# Shaping a minibinder against a tautomerase-like protein

The target is a tautomerase cis-CaaD-like domain-containing protein from Opisthokonta, and the sequence here may be one domain of it. The site lies in the helices and loops near that sequence's C-terminal end, where hydrophobic and charged residues mingle.

Target sequence: MPLHRLYVPPNLYTPEEKSAIAKAITGVYSGLPTFYVVVVFVDVPKQNYFVGGEQTDRFLRIVVHHVARQFASDERKRNFMDRYEAALEPWTKRKGIDWEIQVAALDHVSWNENGIRPPLGDTEAEKLWKELNRPVPYEPEKGGFKTKL

Starting design, a helical minibinder of 75 residues: HRRRRRRRQAAKLFRAIMFIARALRQFRRKKKALAKSGDGGDDDDDYYYYLSNQIAQLEAALEELIEEFFRVARQ

Co-folded model of the target and the binder:
């Protein structure tokens, strides 16, 4: 599950821009069920938003948590960052603001969707979840597990 | 174009139904075997409850998919 929290100054983006940003972020993740991608905008007023000890209304902080896929190498992590930056360029670089994006990897074992342990990547169960675009129970071996879930 | 799309959707639904039905049978088998063993500690009670919840979710998903399959077939 990629969770994207965007800490935004109020009124930096219109509702239409937020929708476009959420769709662009979702488009970065080919191969995942679409419902895995969650985008949340958190309004942070200028009096509560500090960079370098100074208030700002021209800064975007993005915190990303990855669970469903782990990158095998630093090279793949950097390639992801490049793809992510390219996808958001209209609303970061072209917006003329400063921004920071950080990705943290979280433990797959400690993750549930509707109370179900999600299947491992590239499994029959993950393919089914992608086709249905919702979680359903599955036989453990169909999700890449050899033991009870 | 619409006829081909409907056939693809129906095929996807049928495969999903078969996948879910198989999973449901396997979970029911495990629950039945666990109940017969009678060797329960707290871990077995937790697993029995887990299996019951999974079965309920599979039954709900199967019903929804079967209804959707027939809805697609009637178009």
């Amino acid at each position: 599950m990629p969770l994207h929290r965007l800490y935004v100054p109020p009124n930096l983006y219109t509702p239409e821009e937020k929708s476009a940003i959420a769709k662009a972020i979702t488009g970065v993740y080919s191969g995942l069920p679409t419902f895995y991608v969650v985008v949340v905008f958190v309004d942070v007023p200028k009096q509560n938003y500090f960079v370098g000890g100074e208030q700002t209304d021209r800064f975007l902080r993005i915190v990303v948590h990855h669970v469903a896929r782990q990158f095998a190498s630093d090279e793949r992590k950097r390639n992801f960052m490049d793809r992510y930056e390219a996808a958001l360029e209209p609303w970061t670089k072209r917006k003329g603001i400063d921004w920071e994006i950080q990705v943290a990897a979280l433990d797959h074992v400690s993750w549930n969707e509707n109370g179900i342990r999600p299947p491992l990547g590239d499994t029959e169960a993950e393919k089914l979840w992608k086709e249905l675009n919702r979680p359903v129970p599955y036989e453990p071996e169909k999700g890449g597990f050899k033991t009870k879930l | 174009h619409r006829r081909r799309r409907r056939r693809r959707q129906a095929a996807k639904l049928f495969r999903a139904i078969m996948f879910i039905a198989r999973a449901l049978r396997q979970f029911r088998r495990k629950k039945k075997a666990l109940a017969k063993s009678g060797d329960g500690g707290d871990d077995d009670d937790d697993y029995y409850y887990y299996l019951s919840n999974q079965i309920a979710q599979l039954e709900a998903a199967l019903e929804e998919l079967i209804e959707e399959f027939f809805r697609v077939a009637r178009q």

All structures and outcomes here come from computation, and none from measurement. Each trial makes one or two swaps in the best design so far. Residues numbered above 100 belong to the target, and all others named belong to the binder.

## 1. R22F and A61G

R22 in helix 1 forms a salt bridge with the target's E139, near K142, while A61 in helix 2 grazes V136. What happens with R22F and A61G?

The variant ranks worse and has no reliable placement on the target. The lost charge or a glycine-loosened helix could be responsible.

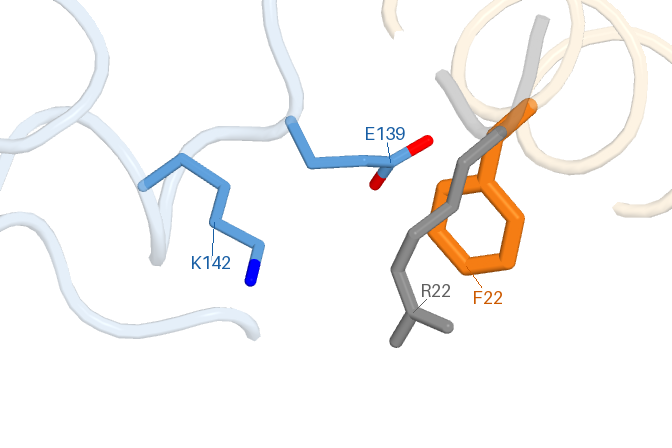
R22F beside E139 and K142, with the old side chain gray, the new one orange and target residues blue. Dashes in these pictures mark polar contacts in a single prediction; a bond that most other predictions lack is treated as absent in the text.

## 2. L24Y

L24 in helix 1 makes no lasting contact with the target. Does L24Y matter?

It is predicted to be harmful, and the binder's position becomes uncertain. The contacts do not explain why.

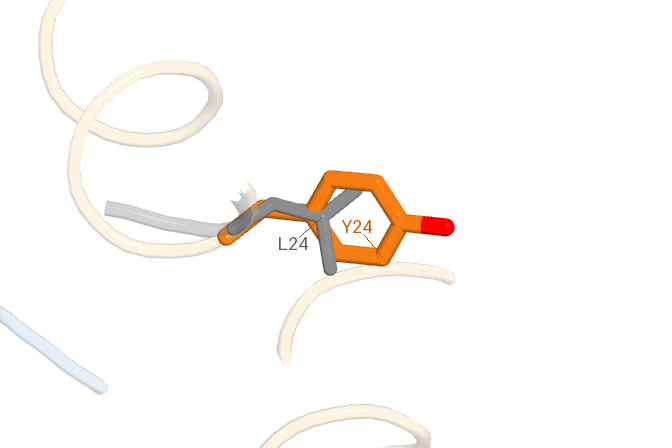
L24Y laid onto the earlier design's pose, with no target residue close enough to draw.

## 3. F19L and L65N

F19 in helix 1 nestles among E124, A125, L128, Y138 and K142, and L65 in helix 2 rests on L132. How do F19L and L65N fare?

Predicted affinity is lower, with no clear binding arrangement. Both swaps remove hydrophobic surface, so either might weaken the packing.

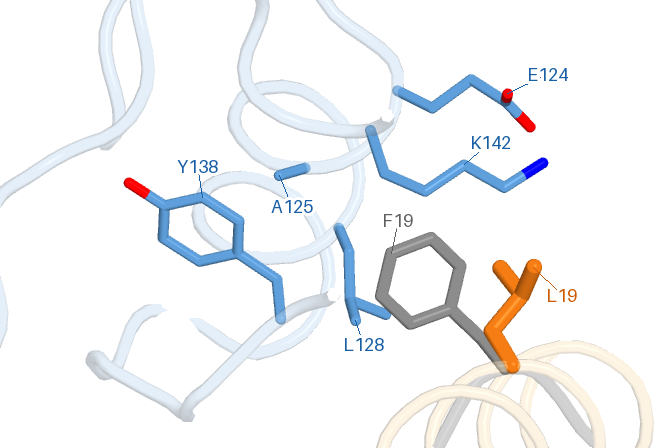
F19L laid onto the earlier pose, among target residues E124, A125, L128, Y138 and K142.

## 4. L65Y

L65Y alone puts an aromatic ring where leucine meets the target's L132. What does the ring do?

The design ranks worse and cannot be placed with confidence. Tyrosine may be too bulky or too polar for this spot.

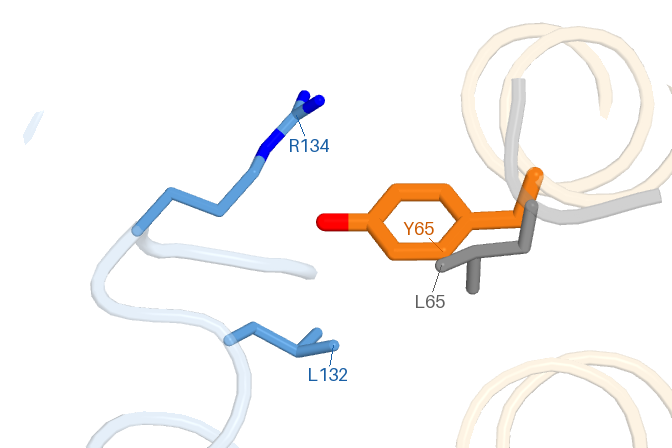
L65Y near target residues L132 and R134.

## 5. F19M and L58Q

F19 fills the patch around L128 and Y138, and L58 in helix 2 leans on P137. What follows from F19M with L58Q?

The pair is expected to reduce affinity, and no dependable complex emerges. Flexible methionine may be a poor substitute for a flat ring, though the glutamine could also contribute.

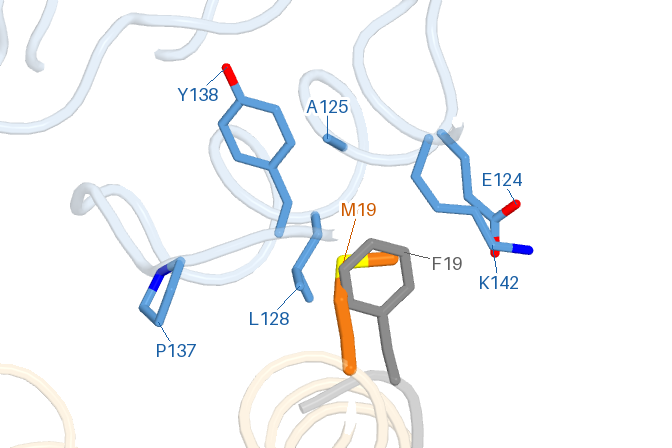
F19M with target residues E124, A125, L128, P137, Y138 and K142.

## 6. F19L and L58I

Suppose both positions stay hydrophobic, with F19L at the L128 patch and L58I against P137. How does that compare?

It ranks worse, with an uncertain placement. Loss of the ring is again a plausible cause, but isoleucine's branching cannot be ruled out.

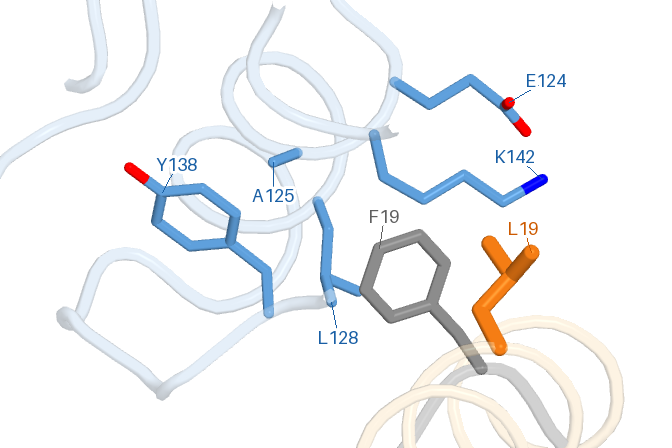
F19L overlaid on the earlier pose, beside target residues E124, A125, L128, Y138 and K142.

## 7. A61S

A61 only brushes V136. What comes of adding a hydroxyl through A61S?

The swap is predicted to be harmful and leaves the complex poorly defined. A polar group may sit badly against this nonpolar part of the target's loop. The starting design remains the best design so far.

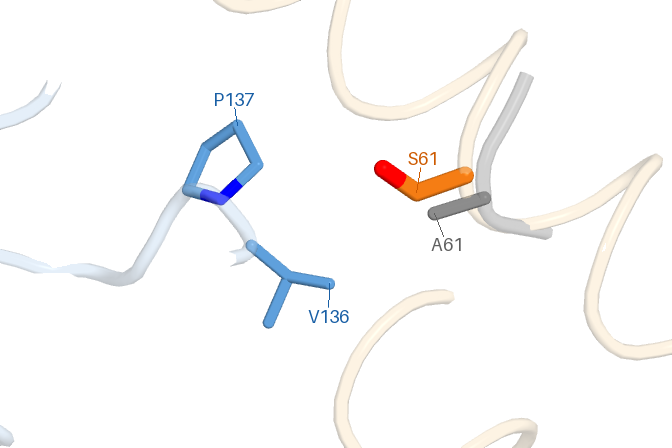
A61S next to target residues V136 and P137.

## 8. A16G and E63R

A16 in helix 1 lightly meets L128 and L132, while E63 in helix 2 has no consistent target partner. Where do A16G and E63R lead?

The design ranks better, and both swaps are kept. G16 retains the light contacts and R63 still has no partner, but the binder shifts. R15 gains a salt bridge with E131, A23 meets E139, and F27 meets P140. Packing is lost between F19 and E124, R22 and E139, and Y47 and K148. Glycine may let helix 1 settle differently, although neither swap can be credited alone.

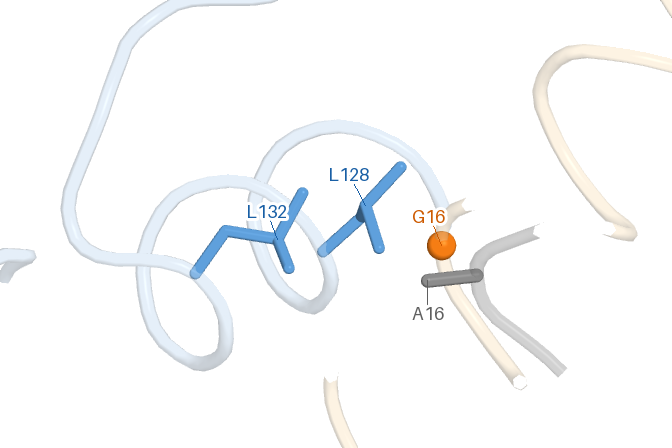
A16G facing target residues L128 and L132.

## 9. F19E and L65Y

F19 now lies against A125, L128, Y138 and K142, and L65 skims L132 and R134. What do F19E and L65Y do here?

Predicted affinity is far lower, with no trustworthy placement. Burying a charge in the ring's patch is probably costly, and L65Y already ranks worse by itself in the starting design.

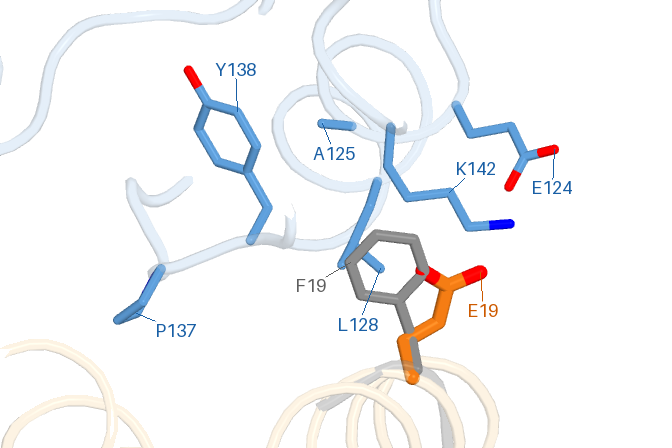
F19E laid onto the earlier pose, with target residues E124, A125, L128, P137, Y138 and K142.

## 10. Q54E

Q54 in helix 2 just reaches P137 and L149. Q54E keeps its shape and adds a negative charge. How much changes?

The variant ranks far worse, and its position on the target is unresolved. Such light contacts explain little, though the acid might be repelled by the chain-end carboxylate of L149.

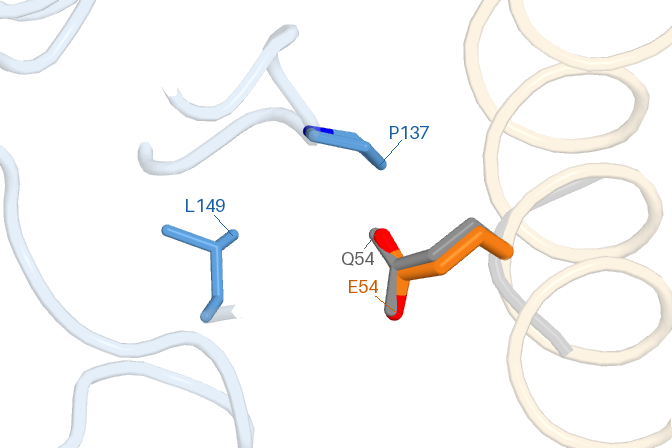
Q54E near target residues P137 and L149.

## 11. L58S

L58 presses against P137. What if L58S puts a small polar residue there?

Predicted affinity is far higher, and the swap is carried forward. S58 still contacts P137, while A23 gains packing against Y138, and Y47 against T147 and K148. The shorter side chain probably lets the helices fit more closely around the target's loop.

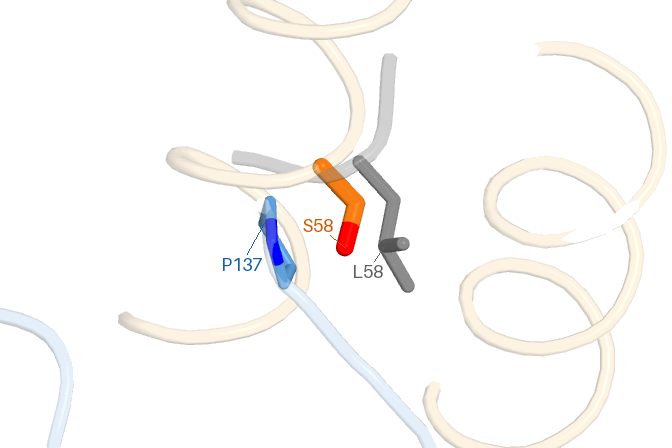
L58S against target residue P137.

## 12. Q26R and S58K

Q26 in helix 1 rests on E139, and S58 on P137. How do two positive charges, Q26R and S58K, play out?

Together they are expected to reduce affinity sharply, and no clear arrangement is found. Arginine would seem to suit the acidic neighbor, so long lysine crowding P137 is a reasonable but unproven explanation.

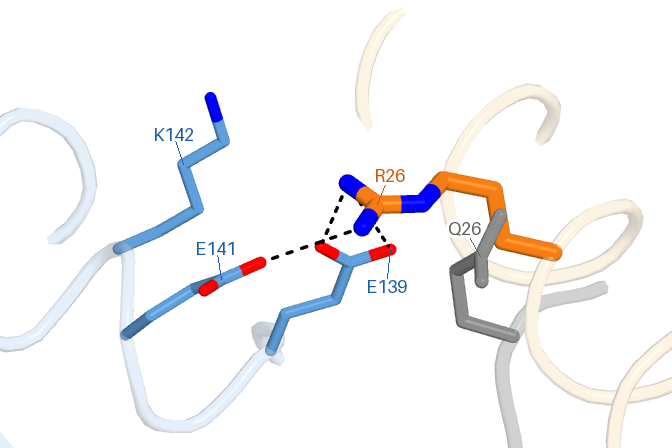
Q26R with target residues E139, E141 and K142.

## 13. L13R and S58D

L13 in helix 1 makes glancing contact with L132 and R134, while S58 sits on P137. What is the effect of L13R and S58D?

This design ranks far worse and lacks a reliable placement. Arginine may repel R134, or aspartate may bury its charge against the proline.

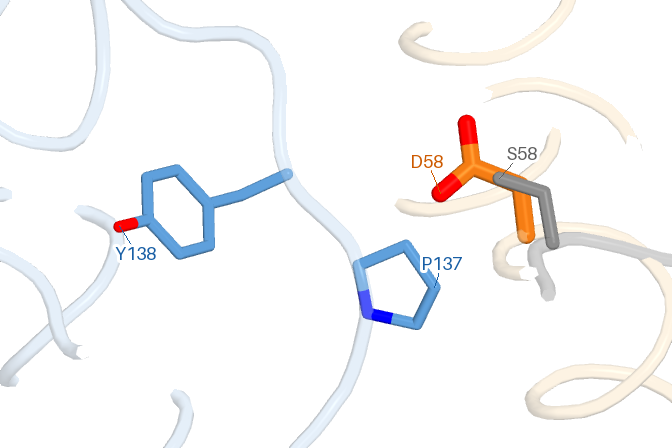
S58D laid onto the earlier pose, beside target residues P137 and Y138.

## 14. R15L and Q54D

R15 forms a salt bridge with E131, and Q54 brushes P137 and L149. What do R15L and Q54D bring?

Predicted affinity is lower. Neither new residue holds a target contact. Y47 also leaves T147, and Y50 loses its packing against K148 and its hydrogen bond to the L149 backbone. Both the missing salt bridge and the looser hold on the target's tail could matter.

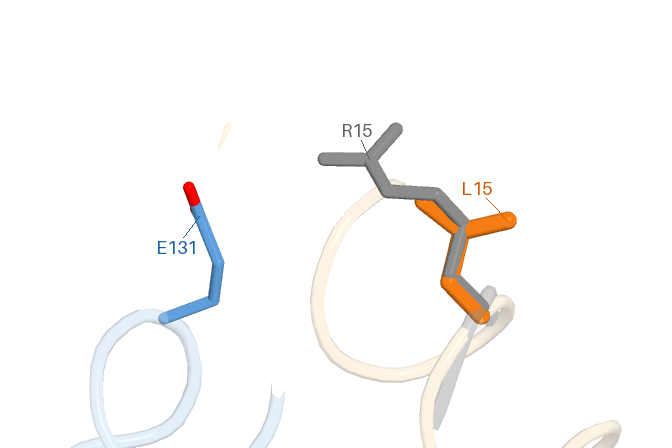
R15L opposite target residue E131.

## 15. I20V and E68D

I20 in helix 1 contacts V136, and E68 in helix 2 forms a salt bridge with R134. What happens when I20V and E68D shorten both?

The pair is predicted to be helpful and joins the best design so far. V20 and D68 keep the same partners, so the contacts do not explain the gain. Shorter side chains may simply fit the gap better.

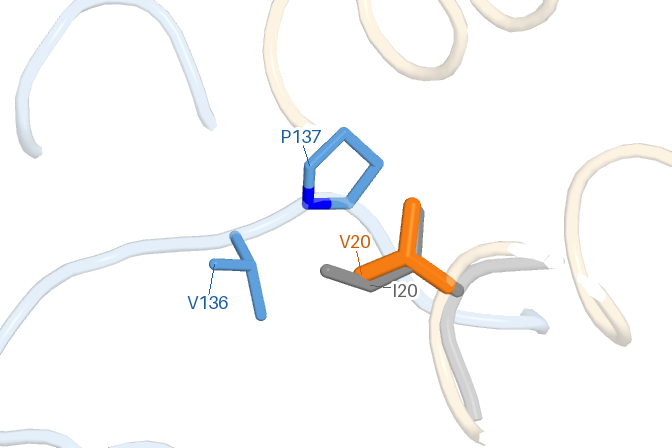
I20V beside target residues V136 and P137.

## 16. Q26T and Q57L

Q26 lies against E139, while Q57 in helix 2 grazes G115, I116 and P137. Do Q26T and Q57L make a difference?

They are predicted to be harmless, ranking about the same, and are not kept. T26 adds a hydrogen bond to its packing with E139, and L57 skims the same loop residues plus N114. These peripheral contacts may be too exposed to add much.

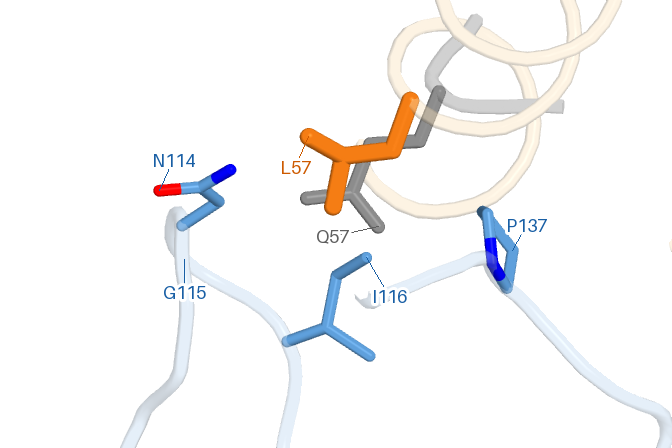
Q57L near target residues N114, G115, I116 and P137.

## 17. R22Y and F27W

R22 both touches E139 and pairs with its charge, and F27 in helix 1 covers P140. How does the design respond to R22Y and F27W?

It ranks far worse, with no well-defined complex. Tyrosine cannot form the salt bridge, and tryptophan may be too large at P140, so either could account for the drop.

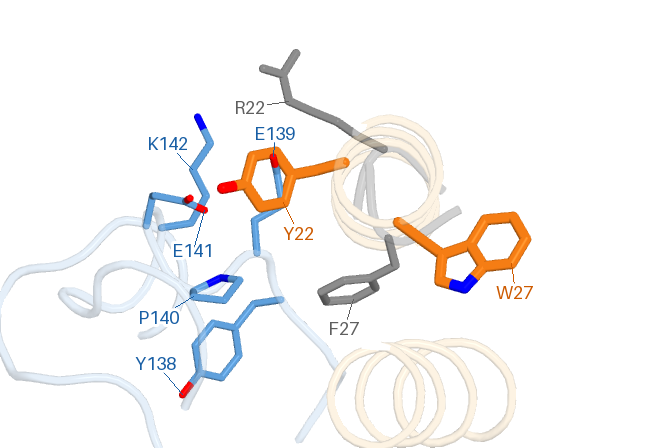
F27W and R22Y laid onto the earlier pose, with target residues Y138, E139, P140, E141 and K142.

## 18. R22M and L65Q

R22 pairs with E139, while L65 sits against L132 and R134. What about R22M with L65Q?

These swaps are expected to reduce affinity greatly, and the placement is doubtful. Methionine keeps much of arginine's length without its charge, and glutamine makes a hydrophobic contact polar. Either loss is a plausible cause.

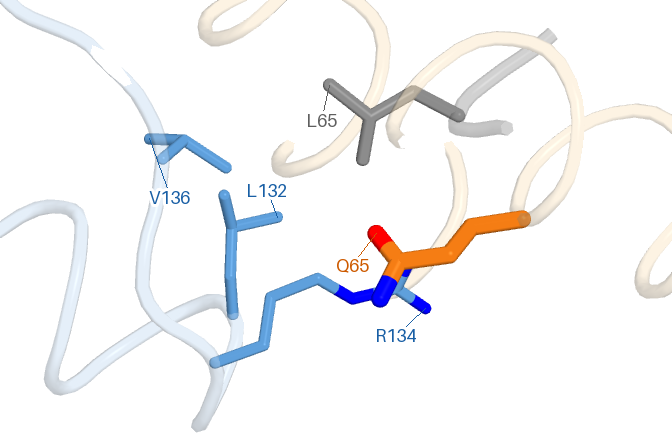
L65Q among target residues L132, R134 and V136.

## What this target wants from a binder

The best design overall carries A16G, I20V, L58S, E63R and E68D. It ranks far better than the start, and its interface is predicted with confidence.

Final sequence: HRRRRRRRQAAKLFRGIMFVARALRQFRRKKKALAKSGDGGDDDDDYYYYLSNQIAQSEAALRELIEDFFRVARQ

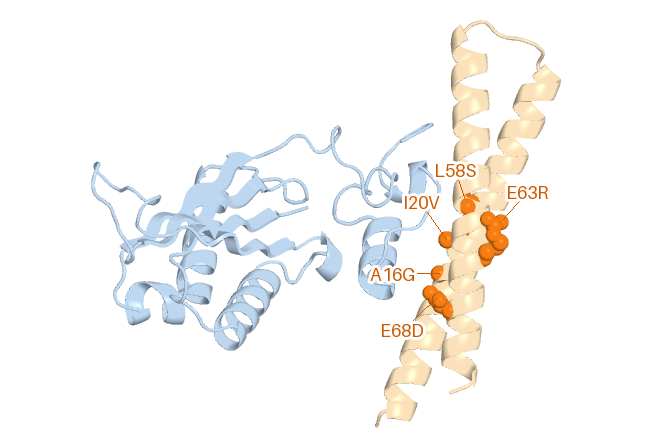
The whole final complex, with the target pale blue, the binder pale orange and side chains that differ from the start as orange spheres.

The predictions favor a hydrophobic center. F19 sets an aromatic ring among E124, A125, L128, Y138 and K142, while V20 meets V136, F27 covers P140, and L65 lies against L132 and R134. Facing P137, they favor small side chains, with serine at 58 and alanine at 61. L58S is the only gain traced to a single swap.

Around this center, the modelled interface pairs opposite charges: R15 with E131, R22 with E139, K30 with E141, and D68 with R134. Y47 and Y50 rest on K148 in the target's tail, and Y50 also hydrogen-bonds to the L149 backbone.

The predictions argue most directly against tyrosine at 24 or 65, serine at 61 and glutamate at 54, each tested alone. They also disfavor replacing F19, removing the charge at 15 or 22, enlarging F27, putting an amide at 65 or placing a charge at 58, though that evidence comes from paired swaps and is less certain.